Design review of an antibody Fv against a biotin carboxyl carrier protein

The target is the biotin carboxyl carrier protein of acetyl-CoA carboxylase from Thermobifida fusca, or possibly one domain of it: MPATRVITSPVSGHFYRRPKPDAPPFVEEGQRVEAGQTIGMVEAAKQFTEVKSVSSGTLAEFAVHDRQKLAEGDTIARIAEP

The starting design is an antibody Fv: VH: QVQLQESGPGLVKPSETLSLTCTVSGGFGSIFFFNWGWIRQPPGKGLEWIGSIYQGGRTLYNPSLKSRVTISVDTSKNQFSLKMNSMTAADTAVYYCARLSEMNSPLIPGTPYYIFKYWGQGTLVTVSS VL: QSALTQPPSVSGAPGQRVAISCTGSSANIGAGNDVHWYQQLPRTAPKLLIYGGEYRASGVPDRFSGSQSGTSASLVITGLQPEDEADYFCQSKESSSGAQVFGTGTKVTVL

Backbone model:
């Protein structure tokens, strides 16, 4: 049965959709992602932690804004599994 | 790409029930896990939210329409529907279906807010009097 | 419950700055609920423009900006272009019920 997986922040910090301000985002809503694929980053104390999809599927929805402040465990995105 | 398409009659007689269906495509899996809404726009006028159905089946309706509106989901067909009883000429409008994106509040965890990110093309429903 | 109030129309020449107000109450915007903005070109569905008060949707040029304070919000278009001629609607929610509420709409005319 198809399911939705929630991707959560691994650390508290600020969320980024892009690797650099002038680069394209890691992924857009509606694009296919593979398990382990980077979908964003969280910055804390000048350290960046990649946010990776836990499953393969379609990135159905981002639940957060670019540059949004997050707590560890906050929902970042929802992946729709085939 | 996610696509929403409204379908149903373009003409409804006064006092009868409008029944519209929104078909969702674009590789999203089951629509059961997402939030959906209906919005209408009388010709030349503004947008009026009709109601929403949220993940898990909970509904919320515009108080001015609540007594005559039902929104439901058919997960087997990736469709959700609007029924509106007792139609009158004042109900003539373009009807849109839309997906509500659930956004995580940075200030109050567990208090989401919703935006209408994906919309259908709209379908004109005329109520002849 | 009442809609959020917007001016019926605003206009500007190409390259100018226009601002659209969206006024609510303590029951919606004033309760801390964010304001979102939609652009509707003639005979098309609305398109999300600004959400969460200030964040641009994907593909929206940076000449569009949003802000909110107190019971009001504002959408600003700088460097006005002919393609910006459209209707603009704000949106928020009623805190007590969660009901979605739209603004009355503003027609932007490019002279």
């Amino acid at each position: 049965m198809p399911a939705t997986r929630v991707i959560t922040s691994p650390v508290s910090g600020h969320f980024y959709r892009r690797p650099k301000p002038d680069a394209p985002p890691f992924v857009e809503e509606g694009q296919r992602v593979e398990a382990g694929q980077t979908i964003g980053m969280v910055e804390a104390a000048k350290q960046f932690t990649e946010v990776k999809s836990v499953s393969s599927g379609t990135l159905a929805e981002f639940a957060v804004h670019d540059r949004q402040k997050l707590a560890e465990g906050d929902t970042i995105a929802r992946i729709a599994e085939p | 790409q996610v696509q929403l398409q409204e379908s149903g009659p373009g003409l409804v007689k006064p006092s009868e029930t409008l029944s519209l269906t929104c078909t969702v495509s674009g590789g999203f899996g089951s629509i059961f896990f997402f939030n959906w809404g209906w919005i209408r726009q009388p010709p030349g006028k503004g947008l009026e939210w009709i109601g929403s159905i949220y993940q898990g089946g909970r509904t919320l309706y515009n108080p001015s329409l609540k007594s005559r509106v039902t929104i439901s989901v058919d997960t087997s067909k990736n469709q959700f529907s609007l029924k509106m009883n007792s139609m009158t000429a004042a109900d003539t409008a373009v009807y849109y279906c839309a997906r509500l994106s659930e956004m995580n509040s940075p200030l109050i965890p567990g208090t989401p807010y919703y935006i209408f990110k994906y919309w259908g093309q709209g379908t004109l429903v005329t109520v002849s009097s | 419950q009442s809609a959020l109030t917007q001016p019926p129309s605003v206009s500007g020449a190409p390259g100018q700055r226009v601002a659209i107000s969206c006024t609510g109450s303590s029951a919606n915007i004033g309760a801390g609920n964010d304001v979102h903005w939609y652009q509707q070109l003639p005979r098309t569905a609305p398109k999300l423009l600004i959400y969460g008060g200030e964040y641009r949707a994907s593909g929206v040029p940076d000449r569009f900006s949003g802000s909110q304070s107190g019971t009001s919000a504002s959408l600003v278009i700088t460097g006005l272009q002919p393609e910006d001629e459209a209707d603009y609607f704000c949106q928020s929610k009623e805190s007590s019920s969660g009901a979605q509420v739209f603004g009355t709409g503003t027609k932007v005319t490019v002279l």

The structures and binding outcomes described here are all computational predictions, not measurements. Binder residues are marked HC for the heavy chain or LC for the light chain, and numbering is sequential along each chain.

The site runs from the target strand holding A60 and E61 into the loop holding A63, V64 and H65. CDR-H3 makes most of the starting contacts. HC R99, HC E102 and HC K117 form salt bridges with target E61, R78 and E29, respectively, while HC M103 and HC N104 lie along the loop. Phenylalanines in CDR-H1 rest against target A3 and A60, and LC Y51 and LC Y55 both meet target H65.

Round 1 combines HC S101K and HC E102L, and predicted binding is much weaker. Like the serine, the lysine touches target E61, and it adds a salt bridge to target E29 and a hydrogen bond to the backbone of target F62. The leucine stays against target R78 but loses the salt bridge there and a backbone hydrogen bond to target E61. HC R99 and HC Y118 also lose hydrogen bonds, so the new contacts may come at the expense of the existing polar network.

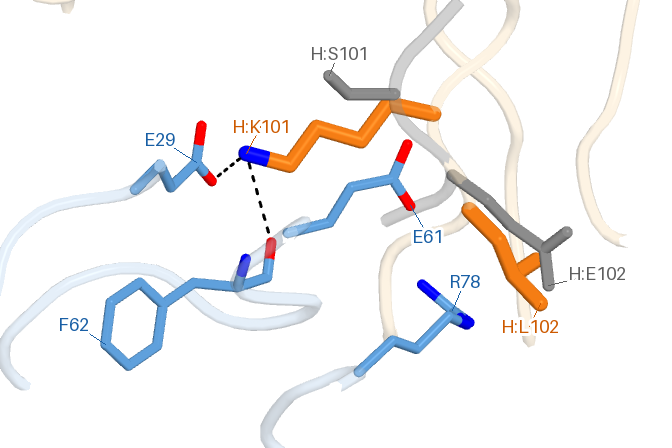
HC S101K and HC E102L are shown with target E29, E61, F62 and R78, with old side chains in gray, new ones in orange and target residues in blue. Dashes in these pictures mark polar contacts in a single prediction; only those that persist from model to model count as bonds in the text.

Round 2 tries HC Y118K with LC Y51F, a pair the calculation disfavors. HC Y118 hydrogen bonds to target E29, whereas the lysine finds no lasting partner despite its complementary charge. The phenylalanine keeps a ring against target H65. The lost bond to E29 is the more visible cost, though neither edit is tested alone.

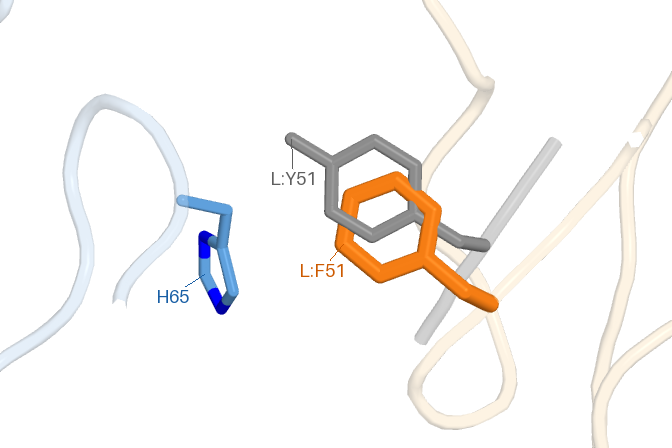
LC Y51F is shown beside target H65.

In round 3, HC F33H and HC K117E make predicted binding far weaker. The original residues touch target A3 and form a salt bridge with target E29, respectively. The variant cannot be placed reliably, so its contacts are unknown, but repulsion between the new glutamate and E29 is a plausible contributor.

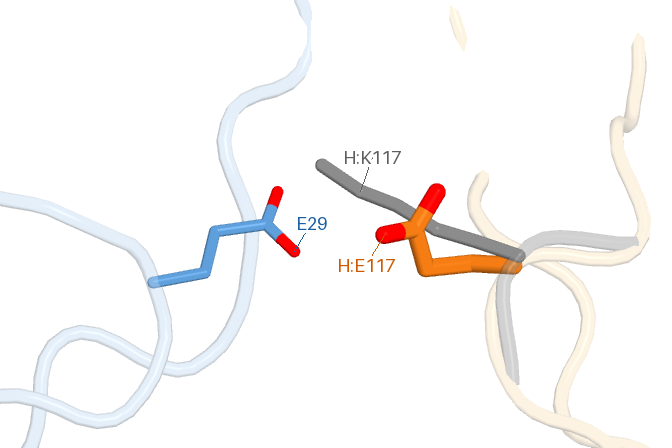
HC K117E is shown near target E29, with the variant laid onto the earlier design's pose.

Round 4 brings HC M103F and LC Y51S, which leave predicted binding about the same. The phenylalanine keeps the methionine's contacts with target A63 and V64 and also reaches F62 and H65. The serine trades ring packing on target H65 for a hydrogen bond. These gains may be offset elsewhere, since LC R56 comes near the like charge of target R67 and HC E102 loses its backbone hydrogen bond to target E61. Neither edit is kept.

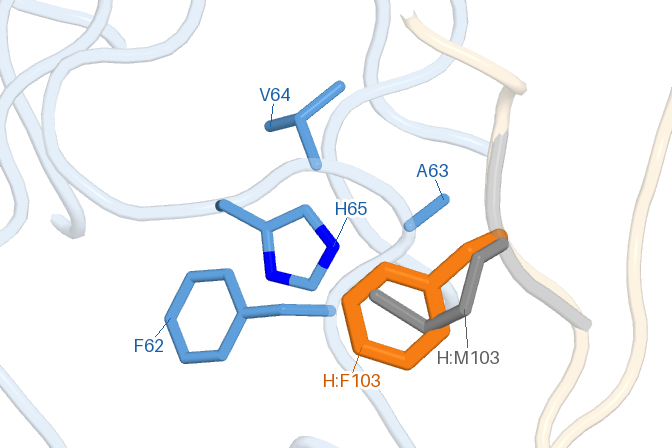
HC M103F is shown with target F62, A63, V64 and H65.

Round 5, with HC M103W and HC P106L, is strongly disfavored by the calculation. Beforehand, the methionine lies against target A63 and V64 and the proline grazes target Q68. Afterward, no dependable binding arrangement emerges. Tryptophan may be too bulky for a place that accepts phenylalanine, although this round cannot separate that effect from the loss of the proline.

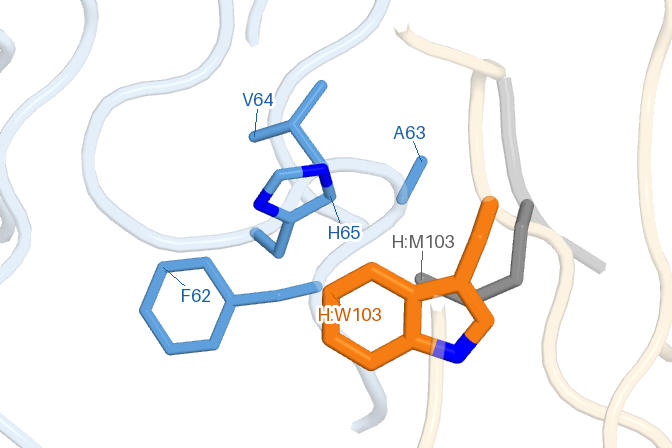
HC M103W is shown alongside target residues F62 through H65.

Round 6 makes the single edit HC N104V, and predicted binding is stronger. The backbone hydrogen bonds to target A63 and Q68 survive. The asparagine's hydrogen bond to the backbone of target T75 is gone, but valine extends the packing from target V64 to D74 and T75, and HC F33 picks up target P2. A compact nonpolar side chain appears to suit this spot better than an amide, which must shed water to bind. This variant replaces the start as the best design so far.

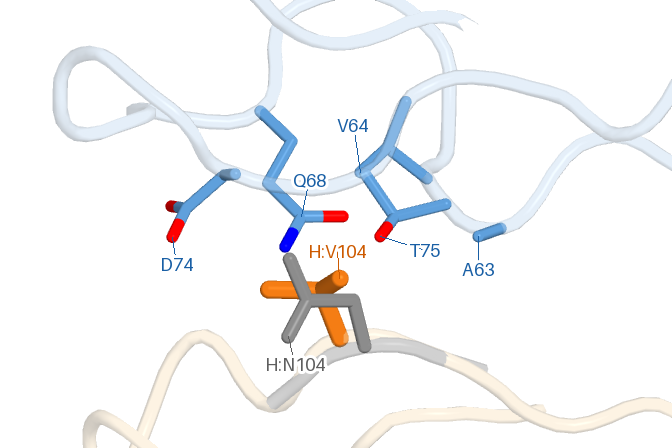
HC N104V is shown among target A63, V64, Q68, D74 and T75.

Round 7 adds HC G110N and LC Y51D, and the calculation favors the result. HC position 110 has no persistent target contact before or after. The aspartate, at a framework position, preserves the tyrosine's contact with target H65 and adds a hydrogen bond, while HC M103 now reaches H65 as well. A carboxylate is a good acceptor for a histidine NH, which may explain the gain, but the glycine replacement could also help by shaping CDR-H3. Both edits are carried forward.

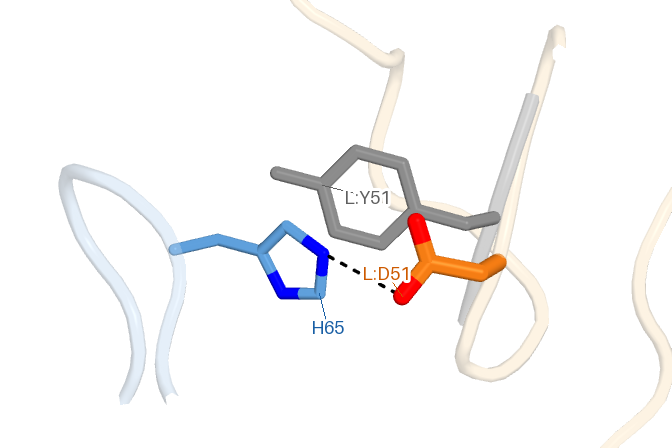
LC Y51D is shown next to target H65.

In round 8, HC F33K alone gives much weaker predicted binding. The phenylalanine only brushes target P2, A3 and T4, yet the lysine variant has no reliable placement. Such light contacts do not explain so large an effect. The ring may support the shape of CDR-H1, or a charge may be poorly accommodated by this largely nonpolar stretch of target.

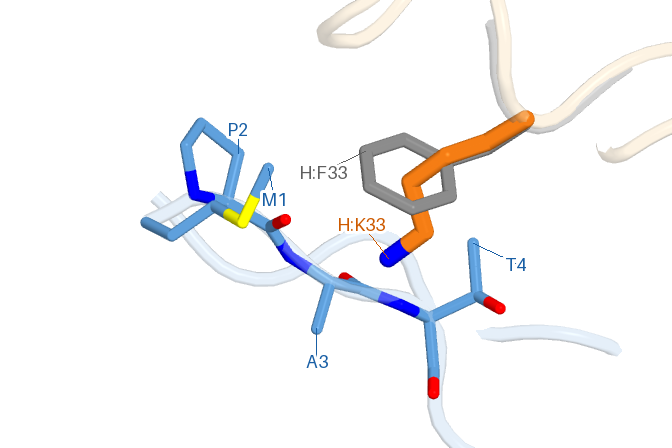
HC F33K is shown with target M1, P2, A3 and T4, with the variant superimposed on the earlier design's pose.

Round 9 pairs HC L100Y with LC Y55T and is heavily disfavored by the calculation. The leucine's marginal contact with target E61 disappears with tyrosine. In CDR-L2, the threonine still touches target H65 but no longer spans to Q68 as the ring does. HC R99 also loses its hydrogen bond to the backbone of target A60. The shorter light-chain residue, the extra bulk in CDR-H3, or both could be responsible.

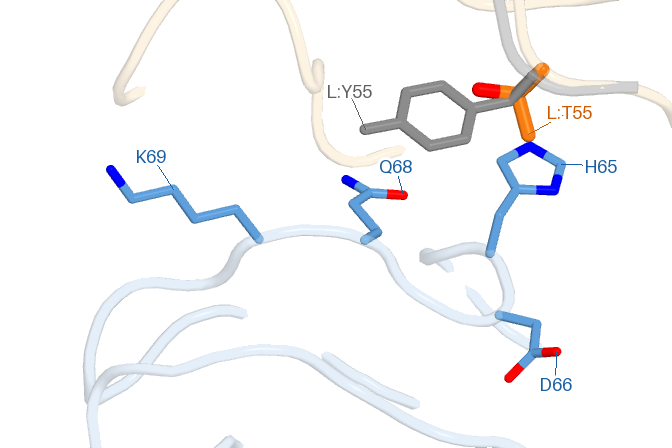
LC Y55T is shown with target H65, D66, Q68 and K69.

With HC F33Y in round 10, predicted binding is essentially unchanged. Tyrosine settles against target P2 and A3, where phenylalanine makes only glancing contact. The position seems to accept an added hydroxyl when the ring is preserved, but the closer packing brings no clear benefit and the edit is not kept.

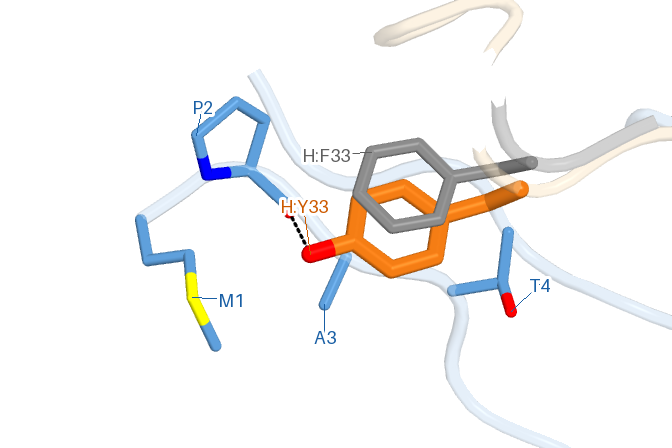
HC F33Y is shown beside target residues M1 through T4.

Round 11 introduces HC F33L and HC Y113S, and predicted binding weakens. Leucine lies against target P2, A3 and T4, and HC S30 gains a contact with P2. The serine loses the tyrosine's faint contact with target H65. Added packing at the target's N-terminus evidently does not compensate, perhaps because one or both of the removed rings help organize the binder's loops.

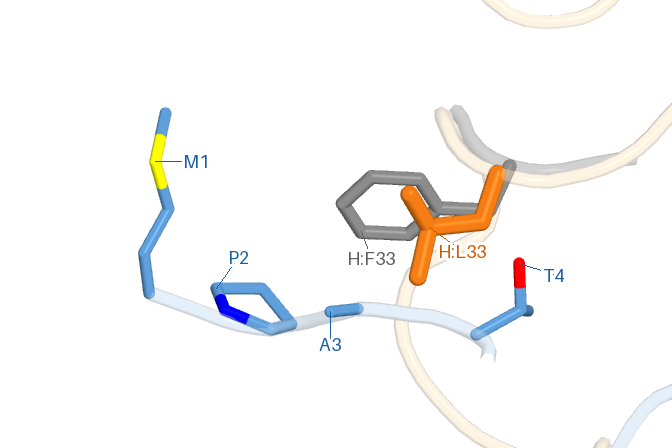
HC F33L is shown with target M1, P2, A3 and T4.

Round 12 tests HC Y113L and LC Y55P, which the calculation disfavors by a wide margin. Neither new residue holds a contact with the target. That removes the light touch of HC Y113 on target H65 and the fuller packing of LC Y55 on target H65 and Q68. HC E102 gains a backbone hydrogen bond to target E61, but the lost packing, or distortion of CDR-L2 by proline, probably matters more.

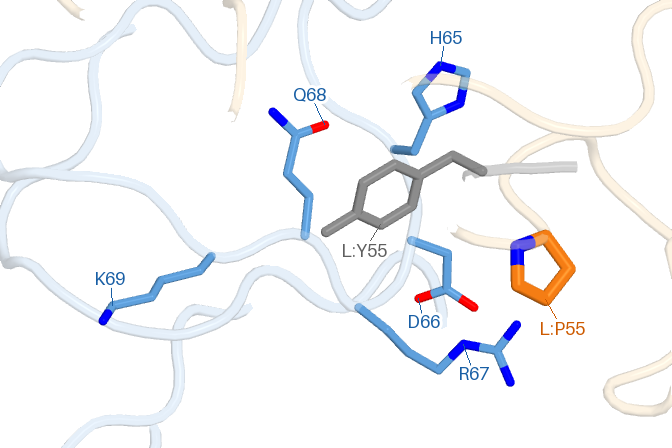
LC Y55P is shown near target H65, D66, R67, Q68 and K69.

Round 13 takes HC P106L on its own, and the calculation shows no real preference. Leucine rests against target Q68 and K69, where proline only skims Q68, but the added contact brings no advantage and the proline stays. This tolerance points toward HC M103W as the problem in round 5, with the caveat that the surrounding design has since changed.

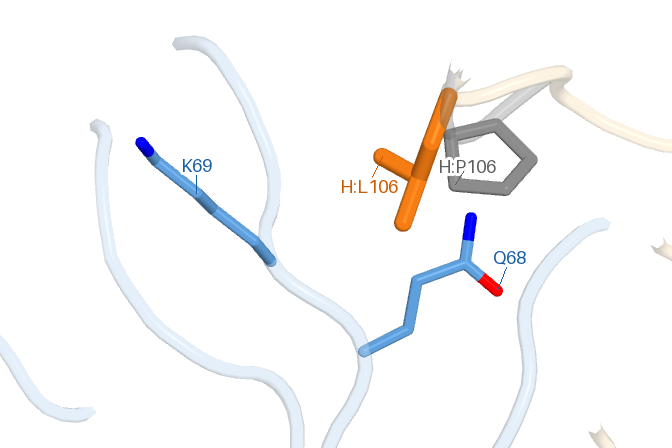
HC P106L is shown with target Q68 and K69.

In round 14, HC V104Y and LC D51H leave predicted binding far weaker. The tyrosine retains the backbone hydrogen bonds and touches target A63 and T75, but loses valine's packing on V64 and D74. The histidine contacts target H65 without the aspartate's hydrogen bond. HC M103 also slips off target H65, and LC Y55 off target Q68. The larger side chains may disturb the fit around this loop, though their effects cannot be separated.

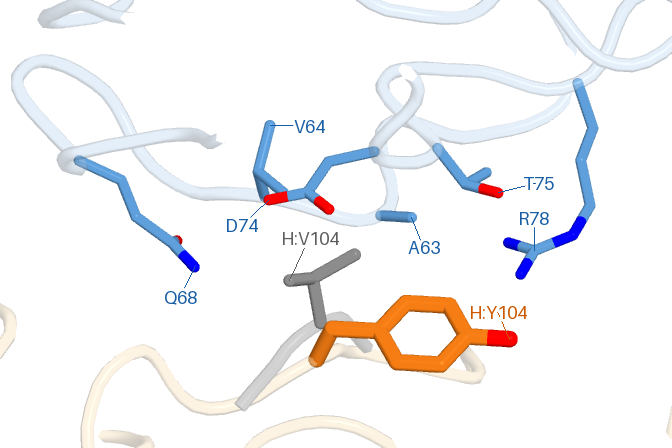
HC V104Y is shown among target A63, V64, Q68, D74, T75 and R78.

Round 15 combines HC F28N and HC S101V, and predicted binding strengthens. The asparagine keeps contact with target T58 and A60 while giving up the ring's reach to G30 and A80. The valine sits against target E61, which serine scarcely reaches, and HC F34 gains contact with E61 too. Meanwhile, HC R99 loses its hydrogen bond to the backbone of target A60, and HC E102 its salt bridge with target R78. Closer packing around E61 may outweigh those losses, but neither edit can be credited alone. Both join the best design so far.

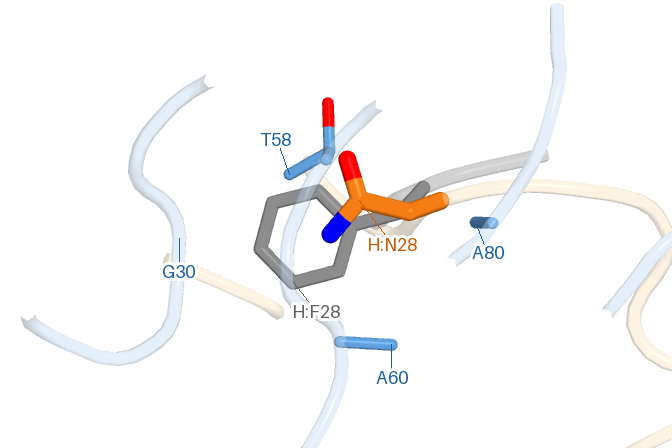
HC F28N is shown with target G30, T58, A60 and A80.

Round 16 applies HC R99G and LC Y55R and is strongly disfavored by the calculation. The edits remove the arginine that pairs with target E61 and the ring that covers target H65 and Q68, and the variant has no trustworthy position on the target. Either loss could matter, as could glycine's flexibility or a new positive charge in the vicinity of target R67.

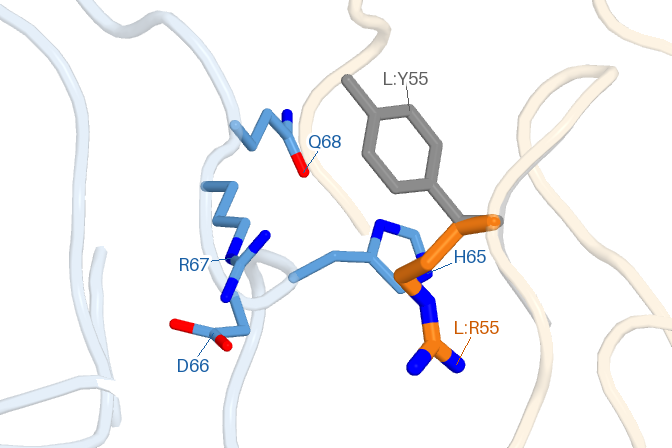
LC Y55R is shown with target H65, D66, R67 and Q68, with the variant placed in the earlier design's pose.

After HC N28I and HC V104P in round 17, predicted binding is much weaker. The isoleucine leaves target T58 and A60 and only grazes A80. The proline still touches target V64 and D74, but the backbone hydrogen bonds to A63 and Q68 are lost. Proline has no backbone NH and restricts the chain's shape, so it plausibly breaks this pairing. HC E102 also loses its backbone hydrogen bond to target R78, and regaining the salt bridge there does not rescue the variant.

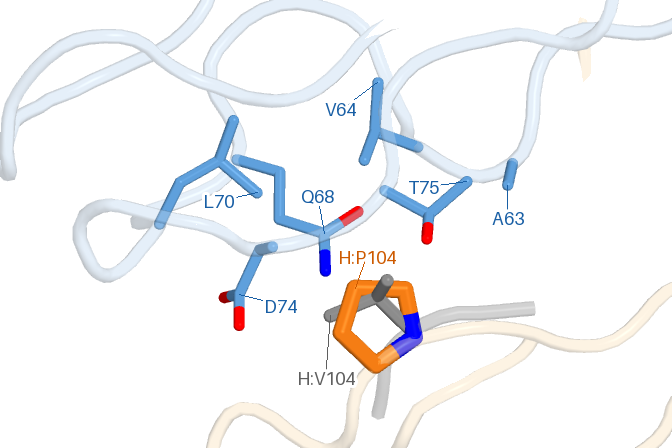
HC V104P is shown among target A63, V64, Q68, L70, D74 and T75.

Round 18 tries HC R99Y with LC Y55T, and the calculation sharply disfavors them. The binding arrangement is too uncertain for new contacts to be read. Tyrosine cannot replace the arginine's salt bridge to target E61, and threonine offers less surface to target H65 and Q68 than the original ring. Both are reasonable suspects.

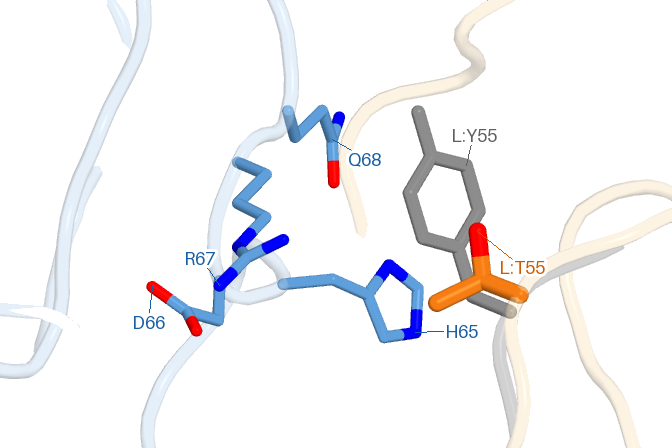
LC Y55T is shown near target residues H65 through Q68, with the variant overlaid on the earlier design's pose.

The best design overall comes from round 15 and carries HC F28N, HC S101V, HC N104V, HC G110N and LC Y51D. Its predicted binding is much stronger than that of the start, and its interface is modelled with confidence.

Its sequence is: VH: QVQLQESGPGLVKPSETLSLTCTVSGGNGSIFFFNWGWIRQPPGKGLEWIGSIYQGGRTLYNPSLKSRVTISVDTSKNQFSLKMNSMTAADTAVYYCARLVEMVSPLIPNTPYYIFKYWGQGTLVTVSS VL: QSALTQPPSVSGAPGQRVAISCTGSSANIGAGNDVHWYQQLPRTAPKLLIDGGEYRASGVPDRFSGSQSGTSASLVITGLQPEDEADYFCQSKESSSGAQVFGTGTKVTVL

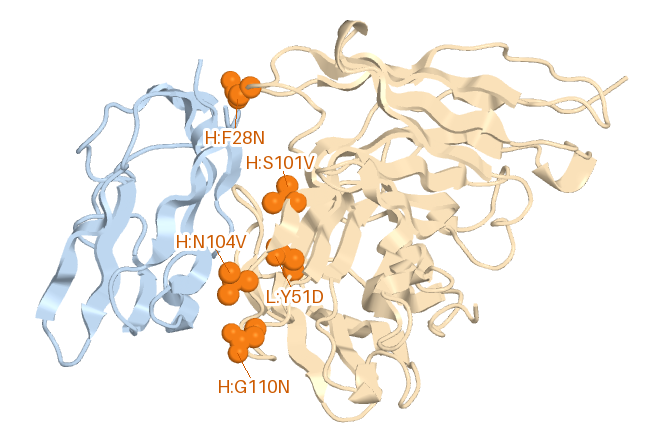
The whole final complex is shown with the target in pale blue, the binder in pale orange and the side chains that differ from the start as orange spheres.

Against this target, the predictions favor a CDR-H3 whose backbone hydrogen bonds to target A63, Q68 and R78. The clearest preference is for a compact nonpolar residue at HC 104, where valine meets target V64, D74 and T75 and gives the only gain traced to a single edit. Methionine serves at HC 103, and phenylalanine appears tolerable. HC 33 does best with phenylalanine or tyrosine, despite its modest contacts.

The other preferences rest on paired edits and are less certain. The favored design meets target E61 with the positive charge of HC R99 and the packing of HC V101 and HC F34, and target E29 with HC K117 and the hydroxyl of HC Y118. It offers target H65 a small hydrogen bond acceptor at LC 51 and an aromatic ring at LC 55. Neither a ring at HC 28 nor the salt bridge to target R78 appears essential.

The predictions argue against proline or a large ring at HC 104, tryptophan at HC 103, lysine at HC 33, an acid facing target E29, and the removal of HC R99 or LC Y55. Extra contacts alone often bring no predicted gain. The favored changes use small or medium side chains that fit the site while leaving the backbone pairing and the salt bridges to target E29 and E61 in place.